# Substitutions in a minibinder for a PqqD family chaperone

The target is the lasso peptide biosynthesis PqqD family chaperone from Actinomycetes.

Target sequence: MRLRADISVADTDYGQVLLDERTGHYWQLNPTGVVVVRALLDGADEDAAVAALTSSYEVTEDQARQDVSVLVAGLRTAGLVTA

Starting binder sequence: SNLTPEELERFSLKGFIKELKIFFKRRIKKLRESGEYSEEELREIEREQEEAIRELEKNGLAGVKHLDVYQ

Backbone model:
Amino acid sequence: MRLRADISVADTDYGQVLLDERTGHYWQLNPTGVVVVRALLDGADEDAAVAALTSSYEVTEDQARQDVSVLVAGLRTAGLVTA
Amino acid sequence: SNLTPEELERFSLKGFIKELKIFFKRRIKKLRESGEYSEEELREIEREQEEAIRELEKNGLAGVKHLDVYQ
Repeated sequence: MRLRADISVADTDYGQVLLDERTGHYWQLNPTGVVVVRALLDGADEDAAVAALTSSYEVTEDQARQDVSVLVAGLRTAGLVTA
Repeated sequence: SNLTPEELERFSLKGFIKELKIFFKRRIKKLRESGEYSEEELREIEREQEEAIRELEKNGLAGVKHLDVYQ
């Protein structure tokens, strides 16, 4: 899974913004969302994203897995990612 | 010293608007170079982008789409 080539990422003081150059649409990621997205985009699978959450925050594996699943669905629904 | 949740949100908004303005300028340049838009269409897009900035300045992050992440 990768970001579409025409999606820009900008760092903010609190998190990141994903910006779609084609549509002008944009979405905010809080710090937790940044951790998940980074893990997913570094060529990792959902297991790596879950591990990134559990190593960075006091969350259970089950909670982290649910969070990753929701974020992946959101990215796909927003049209921000490929395959 | 620690910032309140409200102060953190306002601080994030300021950074977001700064980055969005840079992105919007780059986007207009790319659209113009594509040759797919008239100058009138580009002016309309610029006006839409300016309105989005004004809405953010007025309303803050309340209308900004979030990707859901368990906190």

The structures and binding effects described here, however plausible, are computed predictions rather than measurements.

## F16→M, K65→L and Y70→N

Problem: How does the starting binder respond to F16→M in its first helix, with K65→L and Y70→N in its C-terminal loop?

Solution: Predicted affinity falls sharply, and the variant has no reliable pose. Originally, binder F16 rests against target V17 and Y26, binder K65 lies along target W27, and binder Y70 only grazes the surface. Losing the F16 ring may cost hydrophobic packing, but the three effects cannot be separated.

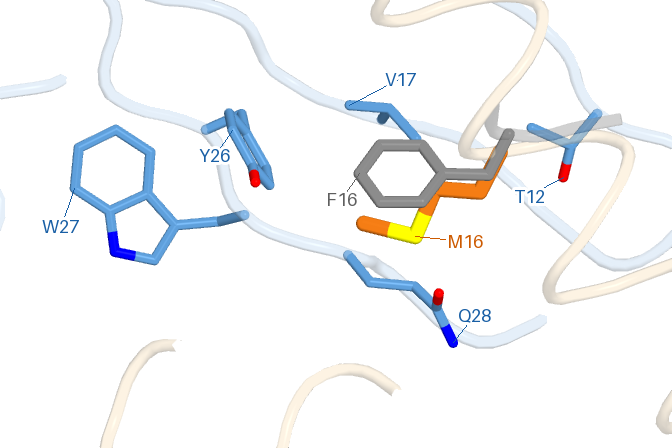
F16→M overlaid on the earlier pose near target V17 and Y26, with the old side chain gray, the new one orange and target residues blue. Dashes in these pictures mark polar contacts in a single prediction; the text counts only contacts that most of the models share.

## K30→Y, L61→S and Y70→N

Problem: What happens when the starting binder takes helix substitution K30→Y and loop substitutions L61→S and Y70→N?

Solution: This variant is predicted to bind far more weakly and cannot be placed with confidence. Binder K30 originally forms a salt bridge with target E21, which uncharged tyrosine cannot replace. Since binder L61 and Y70 make only marginal contact, the missing charge is a plausible cause.

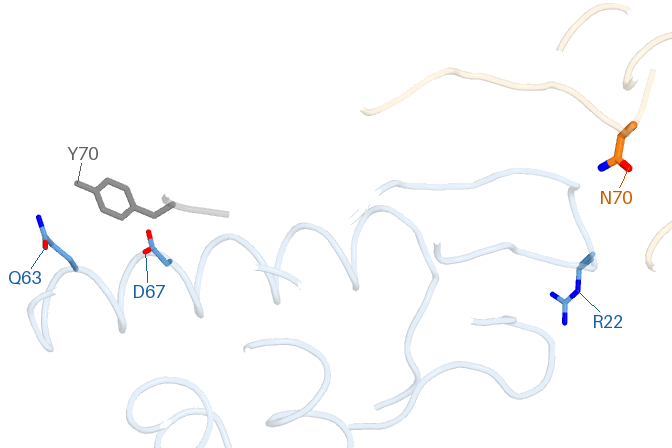
Y70→N overlaid on the earlier pose, with target R22, Q63 and D67.

## F11→N, R27→K and L67→H

Problem: What do F11→N and R27→K in the helix do alongside L67→H in the loop?

Solution: Predicted affinity drops steeply, with no dependable pose, so the start remains the best design so far. There, binder R27 hydrogen-bonds to the backbone of target E21, and binder L67 sits against target W27 and G74. Lysine might miss that bond, or histidine's rigid ring might fit poorly.

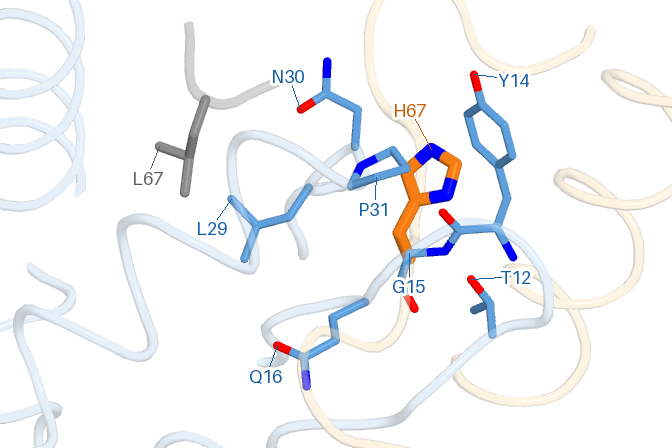
L67→H superimposed on the earlier pose, with target Y14, L29 and N30.

## F11→N and K65→S

Problem: What if F11→N is paired instead with the loop substitution K65→S?

Solution: Predicted affinity is about unchanged, and the start is retained. Binder N11, like F11, only brushes target D13. Binder S65 preserves lysine's contact with target W27 and its backbone hydrogen bond to target Q28, a bond that uses no side-chain atoms. This tolerance suggests that R27→K or L67→H mattered more than F11→N in the previous variant.

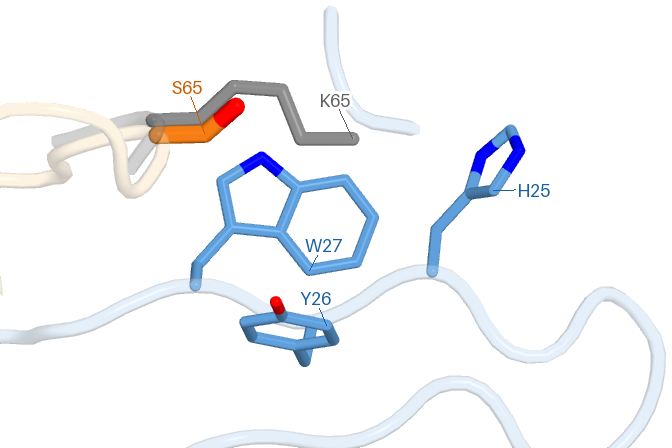
K65→S beside target H25, Y26 and W27.

## F11→E, H66→K and D68→N

Problem: How does the start fare with F11→E in the helix and H66→K and D68→N in the loop?

Solution: Predicted affinity rises greatly, and all three substitutions carry forward. Binder D68 has no steady partner, whereas N68 meets target N30 and hydrogen-bonds to its backbone. An amide can donate a hydrogen bond where a carboxylate cannot, which may explain the gain, though N68 is not tested alone.

Binder E11 still skims target D13, and binder K66 keeps histidine's contact with target Q28. Elsewhere, binder F23 adds packing against target V9 and V17, binder K65 bonds to the backbone of target Y26, and binder S12 loses target Y14.

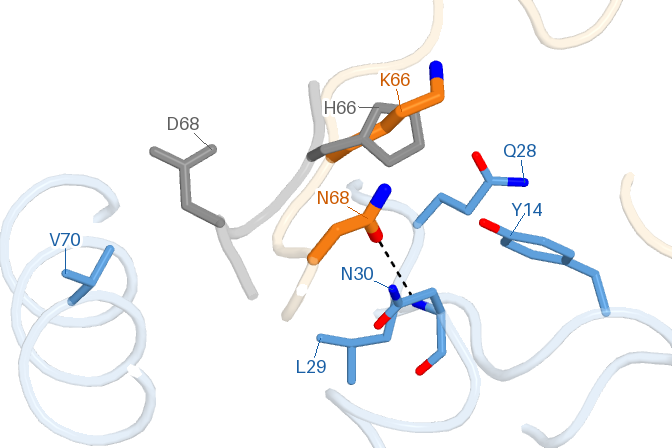
D68→N and H66→K with target Q28, L29 and N30.

## S12→M and G15→N

Problem: What follows when S12→M and G15→N enlarge two small helix residues?

Solution: The variant is predicted to bind more tightly and becomes the best design so far. Neither old residue holds a steady contact. Now binder M12 lies against target Y14, as does binder L8, while binder N15 touches target T12 and hydrogen-bonds to both the side chain and backbone of target D13. Methionine suits an aromatic surface and an amide suits aspartate, so either or both may contribute.

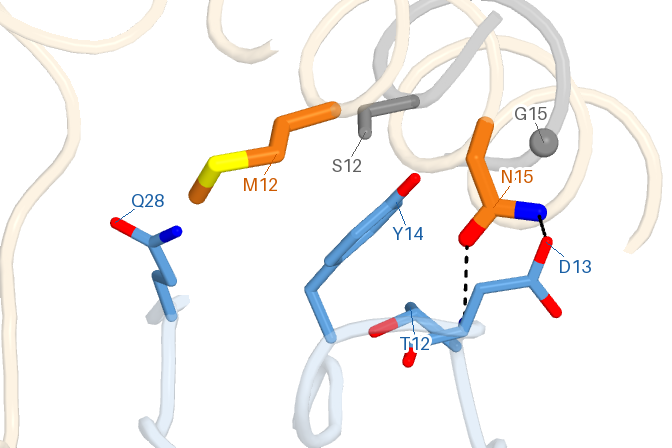
G15→N and S12→M near target T12, D13 and Y14.

## F16→D, R27→G and N68→R

Problem: What is the effect of helix substitutions F16→D and R27→G together with loop substitution N68→R?

Solution: Predicted affinity falls, and the variant is set aside. The pose shifts: binder F16 had covered target V17, Y26 and Q28, but D16 sits by target T12, D13 and Y14. It bonds to the backbone of target D13, yet brings two negative charges close.

Binder G27 gives up arginine's bonds to the target backbone at E21 and R22, and binder R68 loses the bond to target N30. Any of these changes could contribute.

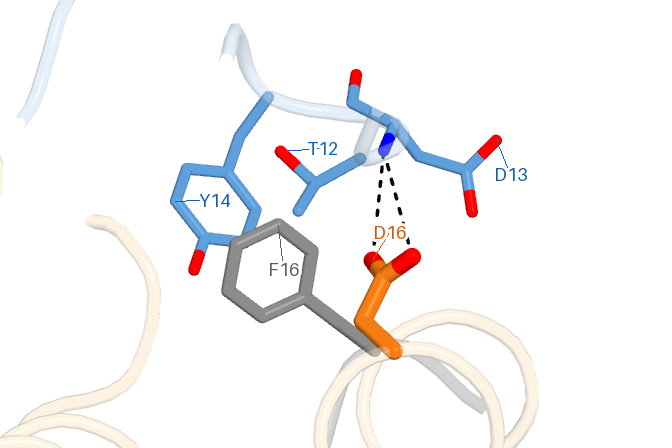
F16→D near target T12, D13 and Y14, with the old binder overlaid on the new pose.

## K30→M and L67→Y

Problem: How do K30→M in the helix and L67→Y in the loop affect the best design so far?

Solution: Much weaker binding is predicted, with no trustworthy pose, and neither is kept. Methionine cannot sustain the salt bridge to target E21. Tyrosine may also be too bulky for leucine's place among target W27, L71 and G74.

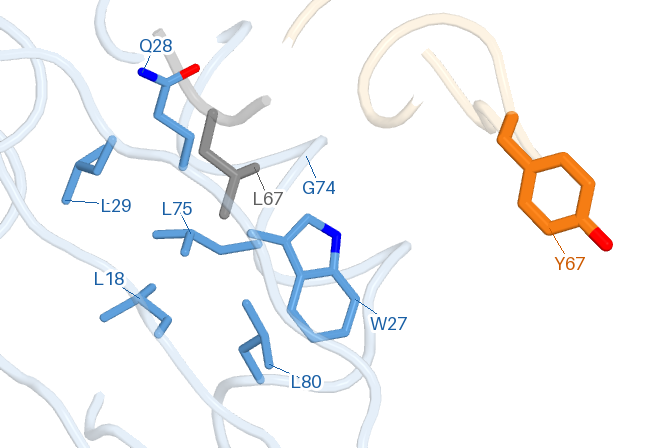
L67→Y overlaid on the earlier pose, with target W27, G74 and L75.

## F24→T, K30→H and K65→Q

Problem: What comes of combining helix substitutions F24→T and K30→H with loop substitution K65→Q?

Solution: A large fall in predicted affinity rules this variant out. Binder T24 loses phenylalanine's packing against target L19 and Y26, and binder H30 loses the salt bridge to target E21. Binder Q65 keeps the backbone bond to target Q28 and trades a hydrogen bond with target Y26 for one with W27. The helix losses therefore seem the likelier cause.

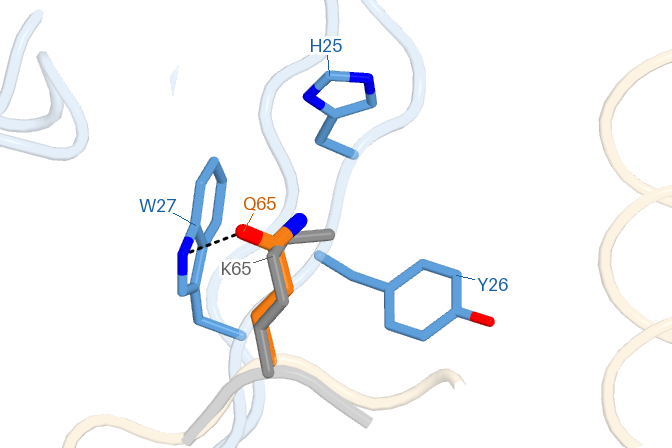
K65→Q alongside target H25, Y26 and W27.

## F23→L

Problem: What does the helix substitution F23→L do by itself?

Solution: Predicted affinity rises, and L23 joins the best design so far. Leucine touches the same target strand residues as phenylalanine: S8, V9, A10, V17 and L19. Meanwhile, binder F24 loses target Y26, and binder R27 loses its bond to target R22. The contacts alone do not explain the gain, though a smaller aliphatic side chain may fit this largely nonpolar patch more comfortably.

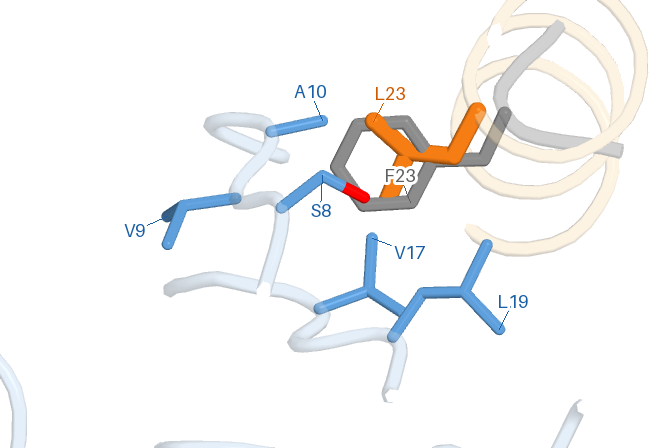
F23→L among target S8, V9, A10, V17 and L19.

## L23→Y and F24→V

Problem: How does the binder respond to the neighboring helix substitutions L23→Y and F24→V?

Solution: It is predicted to bind far more weakly and has no reliable pose, so both are dropped. Tyrosine may crowd the patch around target V9 and V17 or bury its hydroxyl without a partner. Valine may be too short to reach target L19 as binder F24 does.

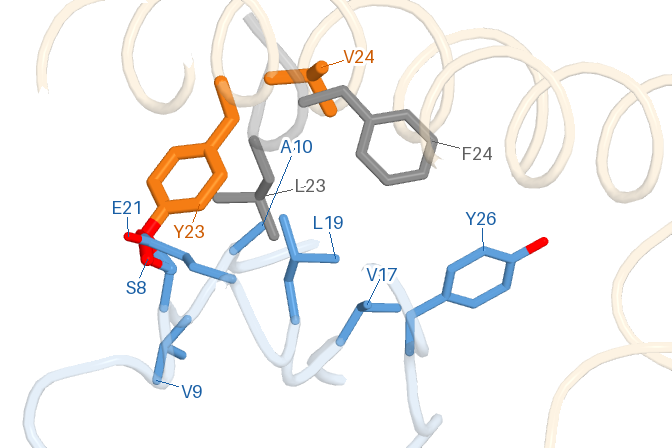
L23→Y and F24→V with target V9, V17, L19 and Y26.

## L67→Q

Problem: What happens when L67→Q alone makes this loop position polar?

Solution: Predicted affinity holds about level, and leucine stays. Binder Q67 retains contact with target W27 and G74 and the backbone bond to target Q28. It exchanges target L71 for L29 and L75, and hydrogen-bonds to the target backbone at G74 and L75. Those bonds may offset the loss of leucine's hydrophobic surface.

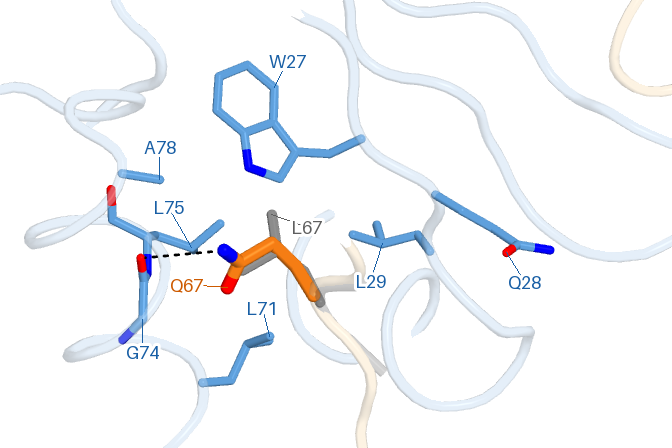
L67→Q among target W27, L29, G74 and L75.

## L20→F

Problem: How does adding a ring to the helix through L20→F affect the design?

Solution: The variant is predicted to bind about as tightly and is not adopted. Binder F20 keeps leucine's contact with target Y26 and also reaches target V17. However, binder F16 loses target Q28, and binder Q71 loses a hydrogen bond to target D67, so gains and losses may cancel.

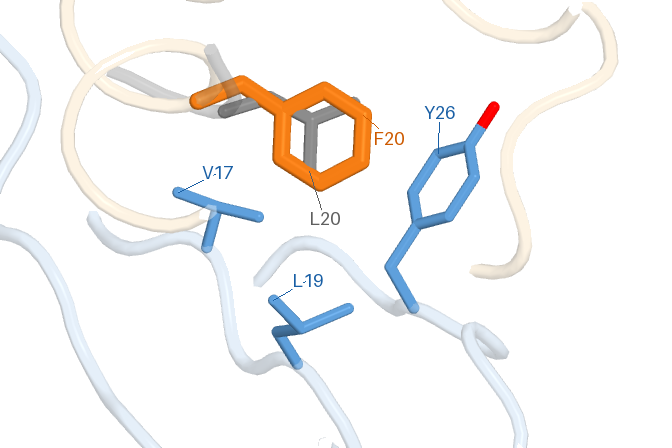
L20→F near target V17, L19 and Y26.

## N15→Q and K65→R

Problem: What results from lengthening two side chains, with N15→Q in the helix and K65→R in the loop?

Solution: Predicted affinity barely moves, and neither carries forward. Binder Q15 preserves the hydrogen bonding to target D13 and adds contact with target Y14. Binder R65 keeps target W27 and Q28 and gains H25, but loses the bond to target Y26. Similar chemistry appears to do much the same job.

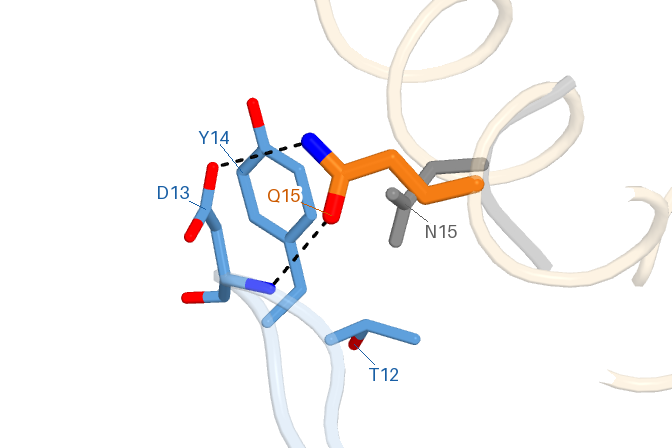
N15→Q beside target T12, D13 and Y14.

## N15→L, L20→Y and K65→V

Problem: Where do helix substitutions N15→L and L20→Y, with loop substitution K65→V, leave the design?

Solution: Predicted affinity falls a long way, no convincing pose emerges, and the variant is discarded. Leucine cannot reproduce asparagine's side-chain hydrogen bonding to target D13. Tyrosine might crowd target Y26, and branched valine might disturb the loop beside target W27. Their individual shares remain unknown.

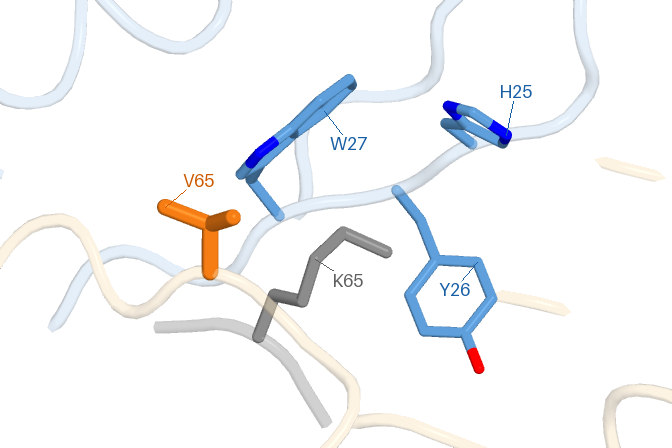
K65→V superimposed on the earlier pose, with target H25, Y26 and W27.

## L67→N

Problem: What does L67→N do by placing a short amide in the loop?

Solution: There is little change in predicted affinity, and leucine is retained. Binder N67 loses target W27 and G74, but keeps target L71 and the backbone bond to Q28 while adding L75. As with glutamine, the preserved backbone pairing may matter more than a hydrophobic side chain.

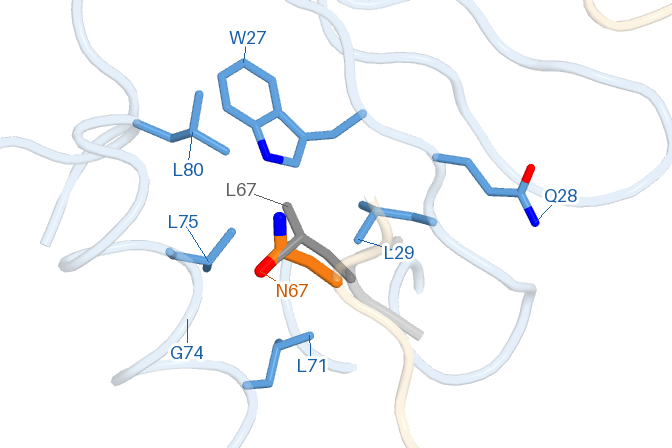
L67→N with target Q28, L71 and L75.

## What the predictions favor for this target

The best design overall carries F11→E, S12→M, G15→N, F23→L, H66→K and D68→N. It is predicted to bind far more tightly than the start, through a confidently modelled interface.

Final binder sequence: SNLTPEELEREMLKNFIKELKILFKRRIKKLRESGEYSEEELREIEREQEEAIRELEKNGLAGVKKLNVYQ

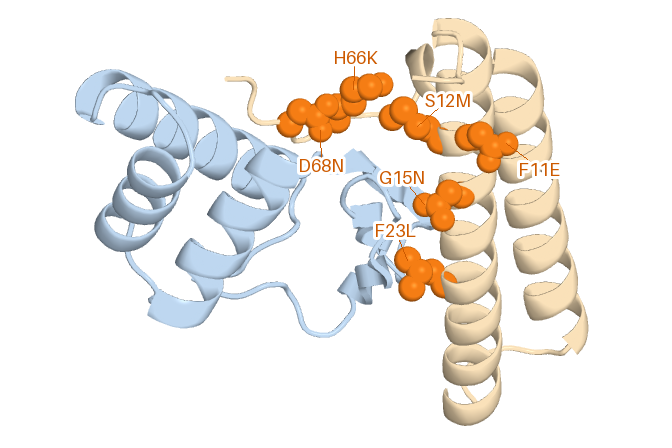
The final complex, with the target pale blue, the binder pale orange and side chains that differ from the start as orange spheres.

Along the binder's helix, the predictions favor hydrophobic residues at 16, 20, 23 and 24, covering target V17, L19 and Y26. Leucine outperforms phenylalanine at 23, the only gain traced to a single substitution, while either serves at 20. Flanking this patch, they appear to favor binder M12 against target Y14, an amide at binder position 15 for target D13, and binder R27 and K30 beside target E21.

In the binder's loop, positions 65 and 67 pair with the backbone of target Q28 and allow some variety: lysine, serine or arginine at 65, and leucine, glutamine or asparagine at 67. Binder N68 offers an amide to target N30, and binder V69 supplies nonpolar packing against target T32, G33 and L71.

Binder changes to avoid include removing the positive charge at 30, shrinking F24, replacing F16 with an acid, and placing tyrosine at 23 or a ring at 67. Each accompanies weaker predicted binding only in combination with other substitutions, so these cautions remain inferences.